User: Which surface of the target does this nanobody cover? The target is an arthropod BolA-like protein 3.

Target sequence: MLTIVLKNFVLLFQLWRNSYHVFRSVSQITTKPETRISDILRREFPKATEIVVNDISGGCGAMFEIHLKAEEFNGLNTVKQHMKVNDVLKNEIKDMHGIRIYTQPVVPSK

Starting nanobody: QVQLVESGGGLVQAGGSLRLSCAASGSSVSISIVGWYRQAPGKQRELVAAILPDGGTNYADSVKGRFTISRDNAKNTVYLQMNSLKPGDTAVYYCNLKRVTEYMLELYWGQGTQVTVSS

Folding the sequences together gives this model.
Amino acid sequence: MLTIVLKNFVLLFQLWRNSYHVFRSVSQITTKPETRISDILRREFPKATEIVVNDISGGCGAMFEIHLKAEEFNGLNTVKQHMKVNDVLKNEIKDMHGIRIYTQPVVPSK
Amino acid sequence: QVQLVESGGGLVQAGGSLRLSCAASGSSVSISIVGWYRQAPGKQRELVAAILPDGGTNYADSVKGRFTISRDNAKNTVYLQMNSLKPGDTAVYYCNLKRVTEYMLELYWGQGTQVTVSS
């Protein structure tokens, strides 16, 4: 009787663990939002020297922080740099809860 | 953490009125550009109205004279008064908060509130 109860508890715990691993496997088959965003930034900013994309919503894909250092920003003021990234990512941003965008030129404009 | 909560949507007959509210937390509406956007199914999200930190306002041509954006800094809330509603105003309405600093752009969306205008 006790052995049957322990086996059922272990089986339930292993099913929970297996479900977690299945969810991880499925998410690895689909492109992560950070990777999709990074790929867009590399394509649209081919002279970028630093691209960092972090999910700041605990992995839920709702909020991101971006650090982008790129030669494409040389000669642009900060507002123009930010708007350029926002325009490039406009289709991705609309599905997010929020985003923080930090930009830096490679050679300061002044 | 910044959060935007929209409320006040619903079903209304043409010619009617609704007031949408966007309650912000984690950031102040008084130092931000706060706007209302709308998206009908299969269409692009479009700007409806925005209010700037200095109190300046901007409206889409399609809503001028019918919609009014306002801000209550004490409640950290932005409102969209929608009068003379038309079936073409049917959409999900989203609150957007933008804050630009020397170092970064912060941009946030609410989850949206449905507005349905019946003929």

Advisor: The site to consider spans a helical stretch of the target, including H82 and N86, and a neighboring strand running from G98 to Y102. The starting nanobody has no reliable placement there. Every structure and binding change described here is a computational prediction, not an observation. Residues are numbered sequentially along each chain, without an antibody numbering scheme.

User: What happens with L105G and L107A in the nanobody's CDR3 loop?

Advisor: The pair is predicted to diminish binding. Both changes strip away hydrophobic bulk, but with no dependable pose before or after, I cannot point to a lost contact. The starting sequence remains the working design.

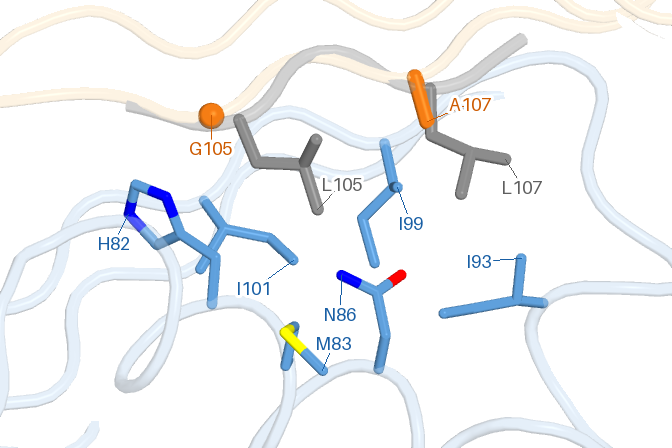
L105G and L107A are shown near target H82, N86 and I99, with old side chains gray, new ones orange and target residues blue. Here and below, any dashes link polar atoms that lie close in one sampled model; only those that persist from model to model count as bonds in the text.

User: And M104N with E106Q?

Advisor: This variant is a poorer predicted binder. It puts neutral amides in place of a hydrophobic side chain and a negative charge in CDR3. Its placement is still uncertain, so contacts offer no explanation.

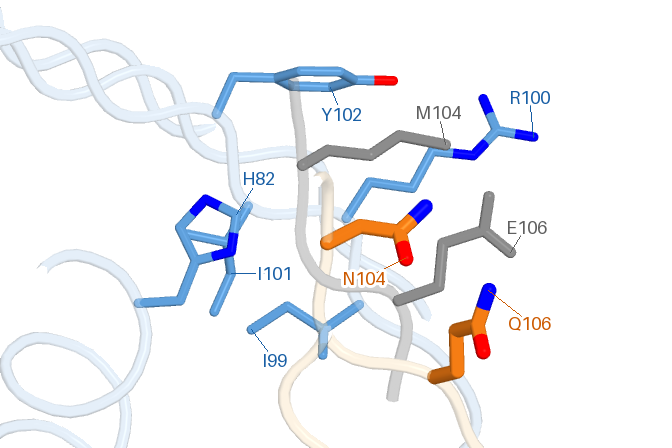
M104N and E106Q are shown with target R100, I101 and Y102.

User: How about L105V and Y108T?

Advisor: The calculation disfavors them. Both CDR3 side chains become smaller and branch close to the backbone, and the nanobody still finds no convincing position.

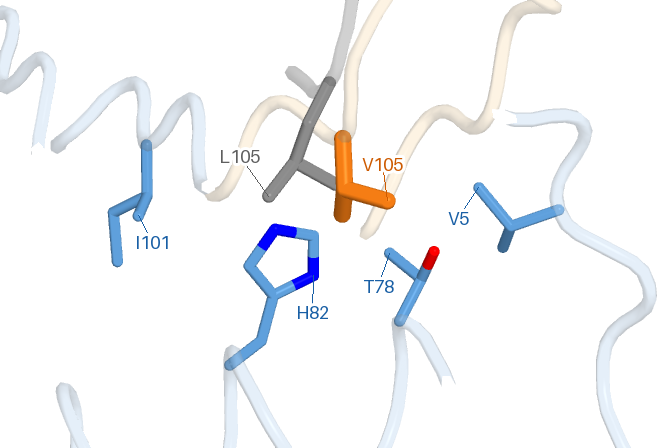
L105V is shown near target H82 and I101, with the old binder laid onto the new pose.

User: What about M104L with L105S?

Advisor: Predicted binding diminishes. Position 104 stays hydrophobic while 105 turns small and polar, but neither can be blamed without a trustworthy pose.

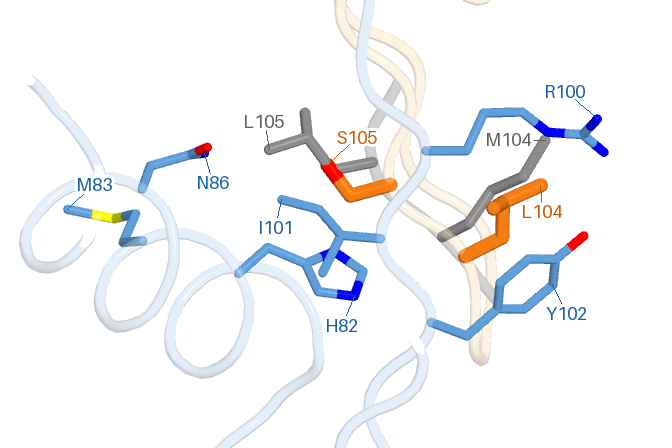
M104L and L105S are shown with target H82, N86, R100 and Y102.

User: Suppose the changes are L105P and Y108W?

Advisor: That gives a poorer predicted binder. Proline restricts the loop and removes a backbone hydrogen-bond donor, while tryptophan adds bulk. The complex is too uncertain to show whether either matters.

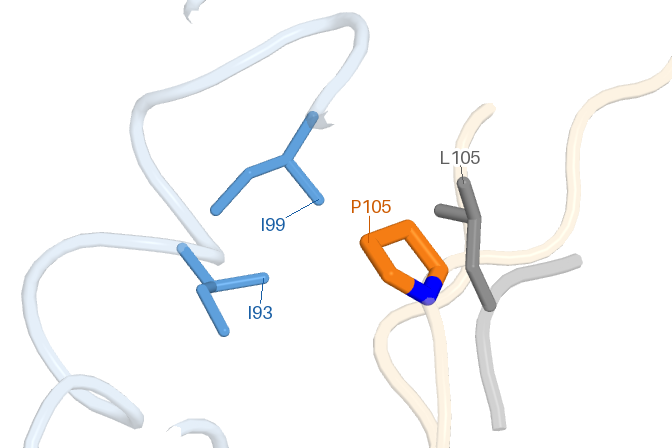
L105P is shown near target I93 and I99, with the old binder laid onto the new pose.

User: What do Y103V, E106N and Y108F do together?

Advisor: They are disfavored by the calculation. CDR3 gives up a ring, a charge and a hydroxyl, respectively, and its placement remains unresolved.

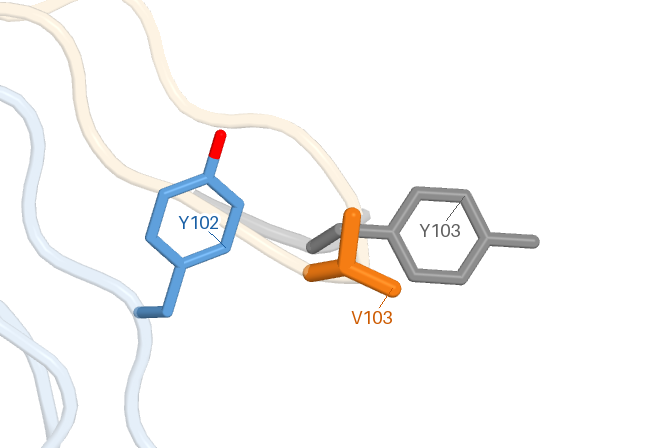
Y103V is shown beside target Y102.

User: And Y103R with Y108V?

Advisor: Predicted binding is about unchanged. Exchanging these tyrosines for a positive charge and a small hydrophobic group yields no settled interface, and the changes are not kept.

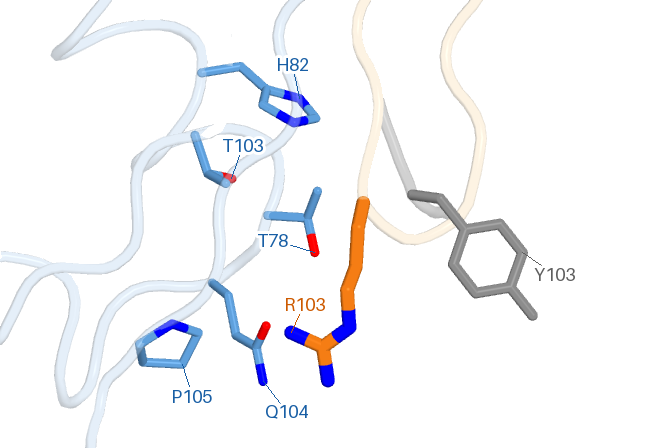
Y103R is shown with target T78, H82 and T103.

User: How does L105S fare with L107Y?

Advisor: The calculation has no real preference between this variant and the working design, which stays. L105S was disfavored alongside M104L, so the accompanying change seems to matter, though no reliable pose shows why.

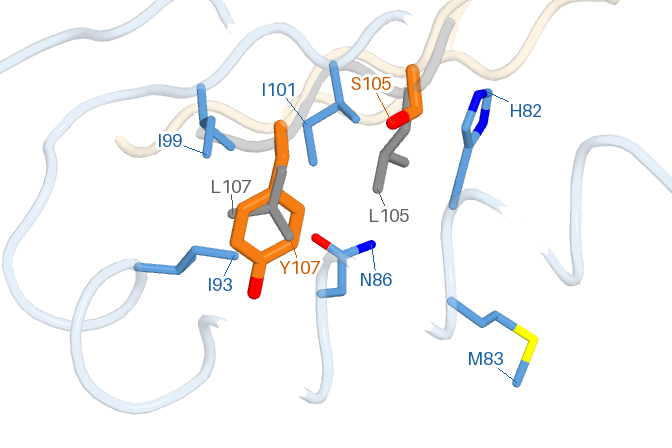
L105S and L107Y are shown with target H82, N86, I93 and I99.

User: What about M104W and Y108V?

Advisor: They are predicted to diminish binding. Aromatic bulk is added at one CDR3 position and removed at another, with no dependable contacts to interpret.

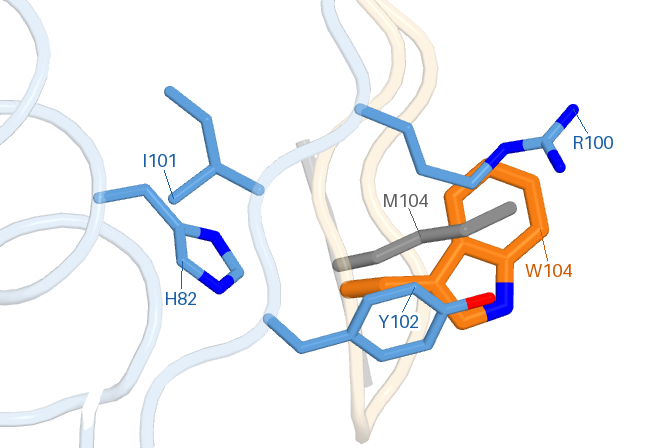
M104W is shown with target R100, I101 and Y102.

User: And M104I with L107F?

Advisor: This is a poorer predicted binder than the starting sequence, still the working design. Reshaping these hydrophobic side chains leaves the pose undetermined.

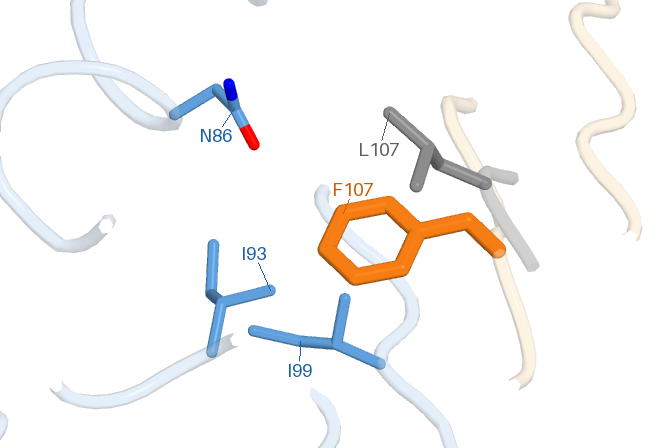
L107F is shown with target N86, I93 and I99.

User: What happens with V100D and L107Q?

Advisor: They are predicted to boost binding greatly, and this becomes the working design. A defined pose emerges. In CDR3, D100 hydrogen-bonds to target H82, while Q107 hydrogen-bonds to target N86 and pairs its backbone with that of target I99.

Between them, the nanobody's L105 rests against target H82, M83, N86 and I101, also pairing backbones with I101. Its M104 lies against target R100 and Y102, and its E106 forms a salt bridge with that arginine. CDR3 thus appears to run alongside the target strand, presenting side chains to the helix. Aspartate and glutamine can make side-chain hydrogen bonds that valine and leucine cannot, which may fix this alignment, but their separate contributions are unknown.

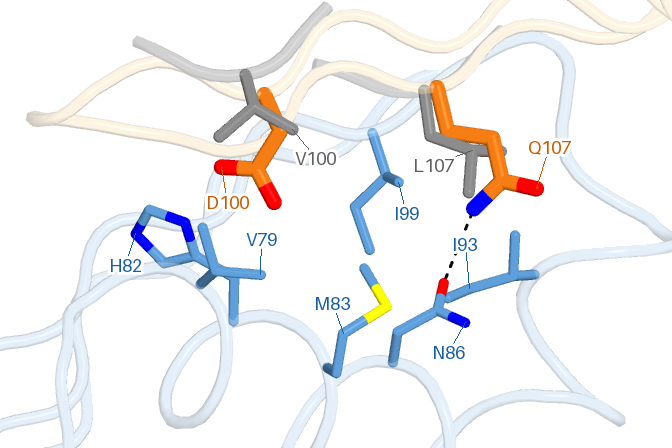
V100D and L107Q are shown with target H82, N86 and I99.

User: From there, what about D100Q, M104S and E106L?

Advisor: The variant is a far poorer predicted binder and is dropped. It no longer has a reliable pose. D100 had bonded to target H82, M104 had covered target R100 and Y102, and E106 had paired with the arginine's charge. Serine offers little packing surface, leucine cannot form a salt bridge, and glutamine is longer than aspartate and neutral. Any of these could contribute.

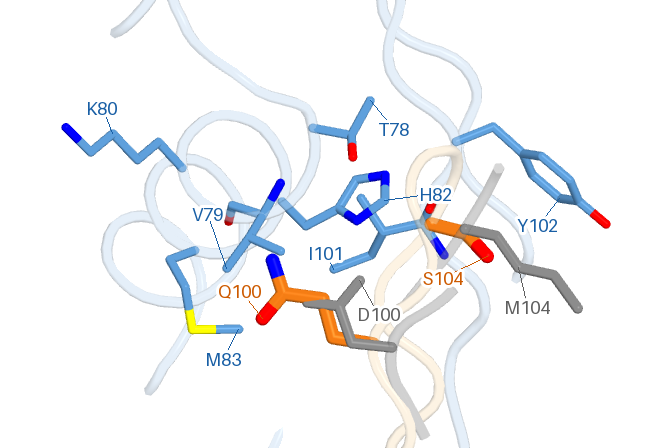
D100Q and M104S are shown near target H82 and Y102, with the variant laid onto the earlier design's pose.

User: How about Y103V, L105I and Q107M?

Advisor: The calculation disfavors this set, so the working design stands. Position 103 only grazes the target with either residue. I105 keeps the backbone bond to target I101 and packs against it and H82, but loses target M83 and N86. M107 keeps backbone pairing with target I99 but lacks the hydrogen bond to N86. The nanobody's E106 and Y108 gain contacts with target R100, which apparently do not make up for a looser fit against the helix.

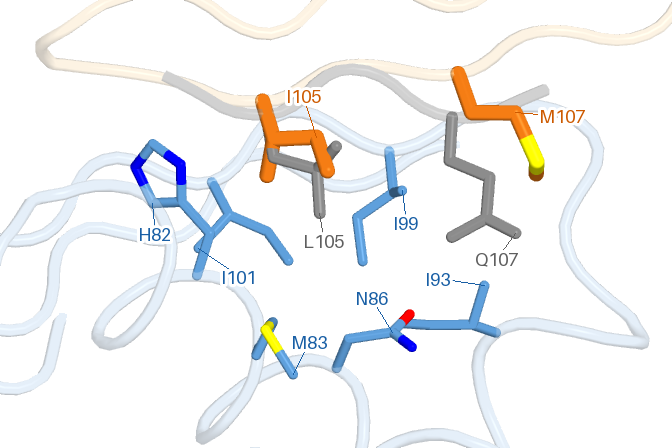
L105I and Q107M are shown with target H82, M83, N86, I99 and I101.

User: And Y103Q with L105F?

Advisor: These are predicted to boost binding, and both enter the working design. Q103 brushes the target much as tyrosine did. F105 gives up target M83 but keeps H82, N86 and I101, including the backbone bond. Elsewhere, the nanobody's D100 now also packs against target H82, and framework residue W109 hydrogen-bonds to the backbone of target I93. A flat ring may fill the space between helix and strand better than leucine, although this pair does not isolate that effect.

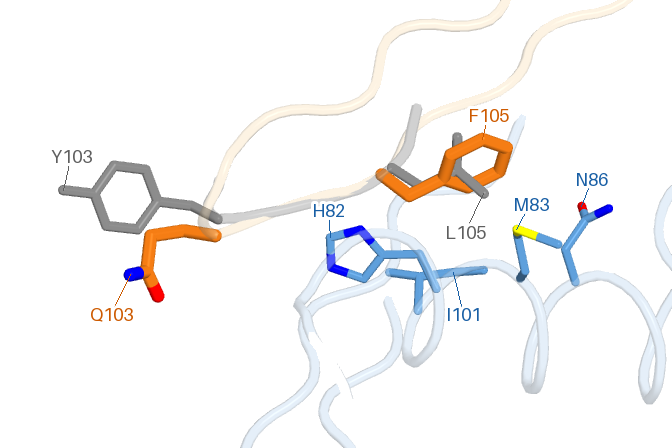
Y103Q and L105F are shown with target H82, M83, N86 and I101.

User: What do D100S, E102Q and Y108K do?

Advisor: They are strongly disfavored by the calculation and are not kept. The pose becomes unreliable. Previously, D100 bonded to and packed against target H82, E102 just grazed target T78, and Y108 lay against target M63 and G98. The changes remove negative charges and add a positive one, which may suit a site containing target R100 poorly. Serine may also be too short to replace aspartate.

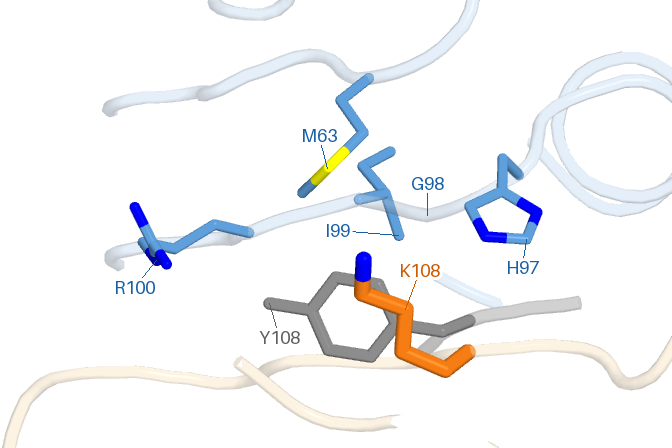
Y108K is shown with target M63, G98 and R100.

User: What about D100G, F105S and E106T?

Advisor: Predicted binding diminishes sharply, again with no dependable placement, so the working design stays. The changes remove the aspartate bonded to target H82, the ring packed against target H82, N86 and I101, and the charge paired with target R100. The small replacements probably cannot reach those partners, but the loss cannot be divided among them.

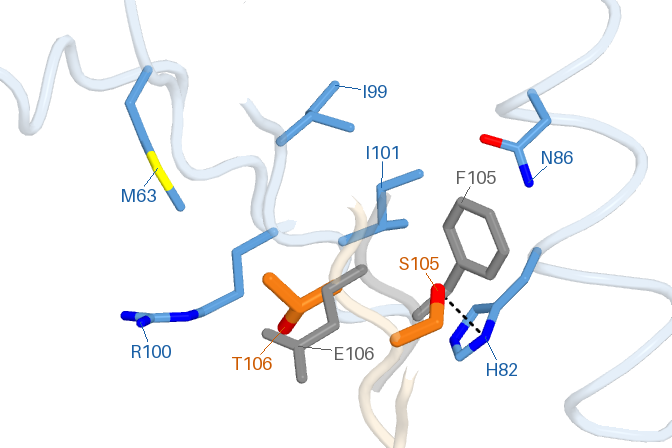
F105S and E106T are shown with target H82, N86, R100 and I101.

User: And I31D, F105Y and Y108I?

Advisor: This variant is a better predicted binder and becomes the working design. Position 31, in CDR1, makes no lasting target contact before or after. Y105 keeps phenylalanine's packing and backbone bond, with no hydrogen bond evident for its hydroxyl. I108 only skims target M63 and H97 through I99, where tyrosine packed against M63 and G98.

The backbone of nanobody G26 gains a hydrogen bond to target R100. Meanwhile, nanobody R45 loses its bond to the backbone of target K94, and Q107 loses its bond to target N86 and its packing on I93. These shifts do not clearly explain the gain, though they suggest the N86 hydrogen bond is dispensable here.

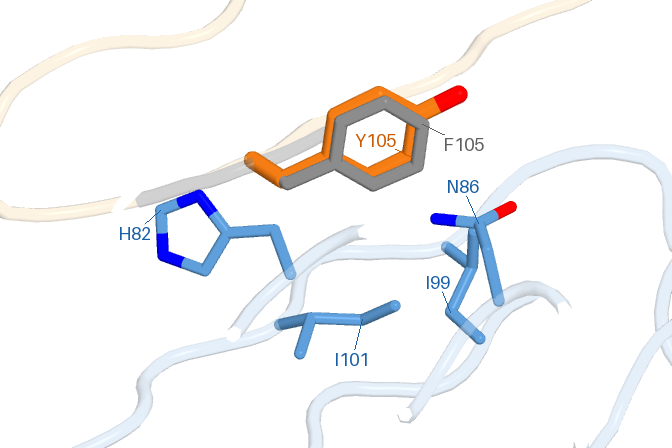
F105Y is shown with target H82, N86, I99 and I101.

User: How do M104P and Y105L fare?

Advisor: They make a much poorer predicted binder and are set aside. P104 still touches target R100 and Y102. L105 retains target H82 and I101, with the backbone bond, but no longer packs against N86. The nanobody's D100 now bonds to target H82 through its backbone instead of its side chain, and G26 loses its bond to target R100. Its Q103 gains bonds to target H82 and the backbone of T103. Proline may distort the loop, or leucine may underfill the space that the ring occupied.

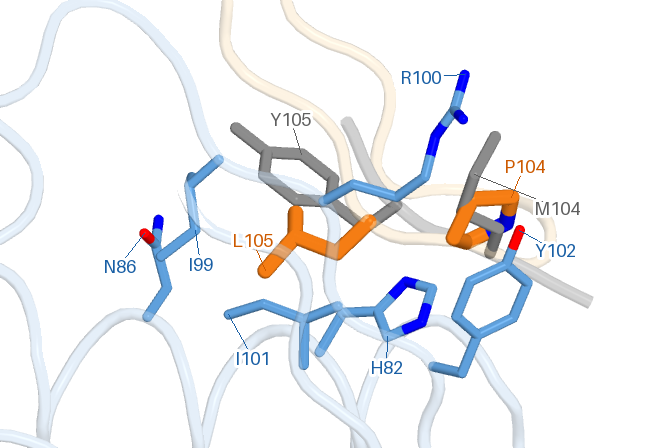
M104P and Y105L are shown with target H82, N86, R100, I101 and Y102.

User: What about E102D with Y105L?

Advisor: The calculation strongly disfavors this pair, leaving the working design as it is. Position 102 only grazes target T78 with either acid. L105 again loses target N86 while keeping H82 and I101, and the nanobody's W109 loses a backbone hydrogen bond to target H97. Both Y105L variants fare badly, which suggests the ring matters, although each carries another change.

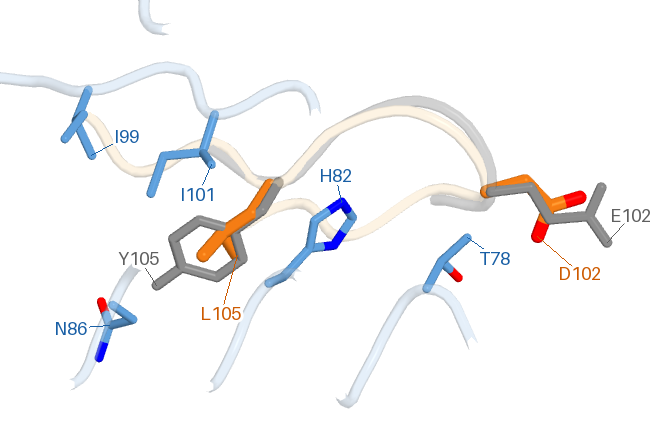
E102D and Y105L are shown with target T78, H82, N86 and I101.

User: Which design is best overall?

Advisor: The one carrying I31D, V100D, Y103Q, L105Y, L107Q and Y108I. It is a far better predicted binder than the start, with a moderately confident interface.

Final nanobody: QVQLVESGGGLVQAGGSLRLSCAASGSSVSDSIVGWYRQAPGKQRELVAAILPDGGTNYADSVKGRFTISRDNAKNTVYLQMNSLKPGDTAVYYCNLKRDTEQMYEQIWGQGTQVTVSS

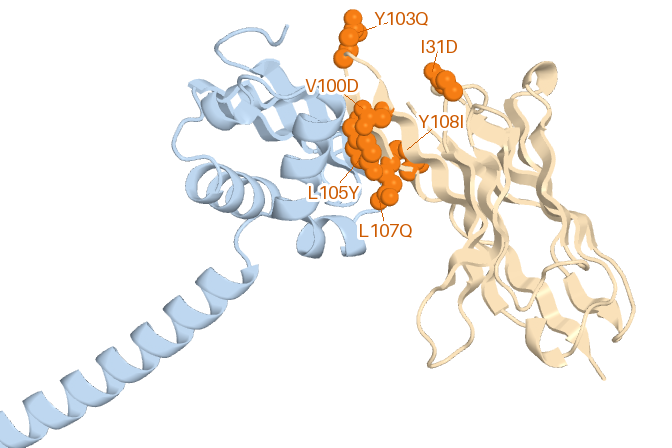
The whole final complex is shown with the target pale blue, the binder pale orange and side chains that differ from the start as orange spheres.

User: What does this target want from a binder?

Advisor: The predictions favor a CDR3 that lies along the target's strand, with nanobody positions 105 and 107 pairing backbones with target I101 and I99, and W109 bonding to and packing against target H97. The backbone of nanobody G26 adds a bond to target R100.

Toward the helix, they favor aspartate at nanobody position 100 to engage target H82, and an aromatic ring at 105 against target H82, N86 and I101. Glutamine at 107 accompanies the large predicted gain, though its bond to N86 does not persist. Along the strand, they favor keeping methionine at 104 against target R100 and Y102, and glutamate at 106 for the salt bridge. Nanobody positions 31, 103 and 108 contribute little direct contact.

The calculation disfavors variants that replace D100, remove the charge at 106, shrink the ring at 105 or put proline in this stretch of CDR3. Because every variant combines changes, these preferences are inferences about individual positions, and real binding remains unknown.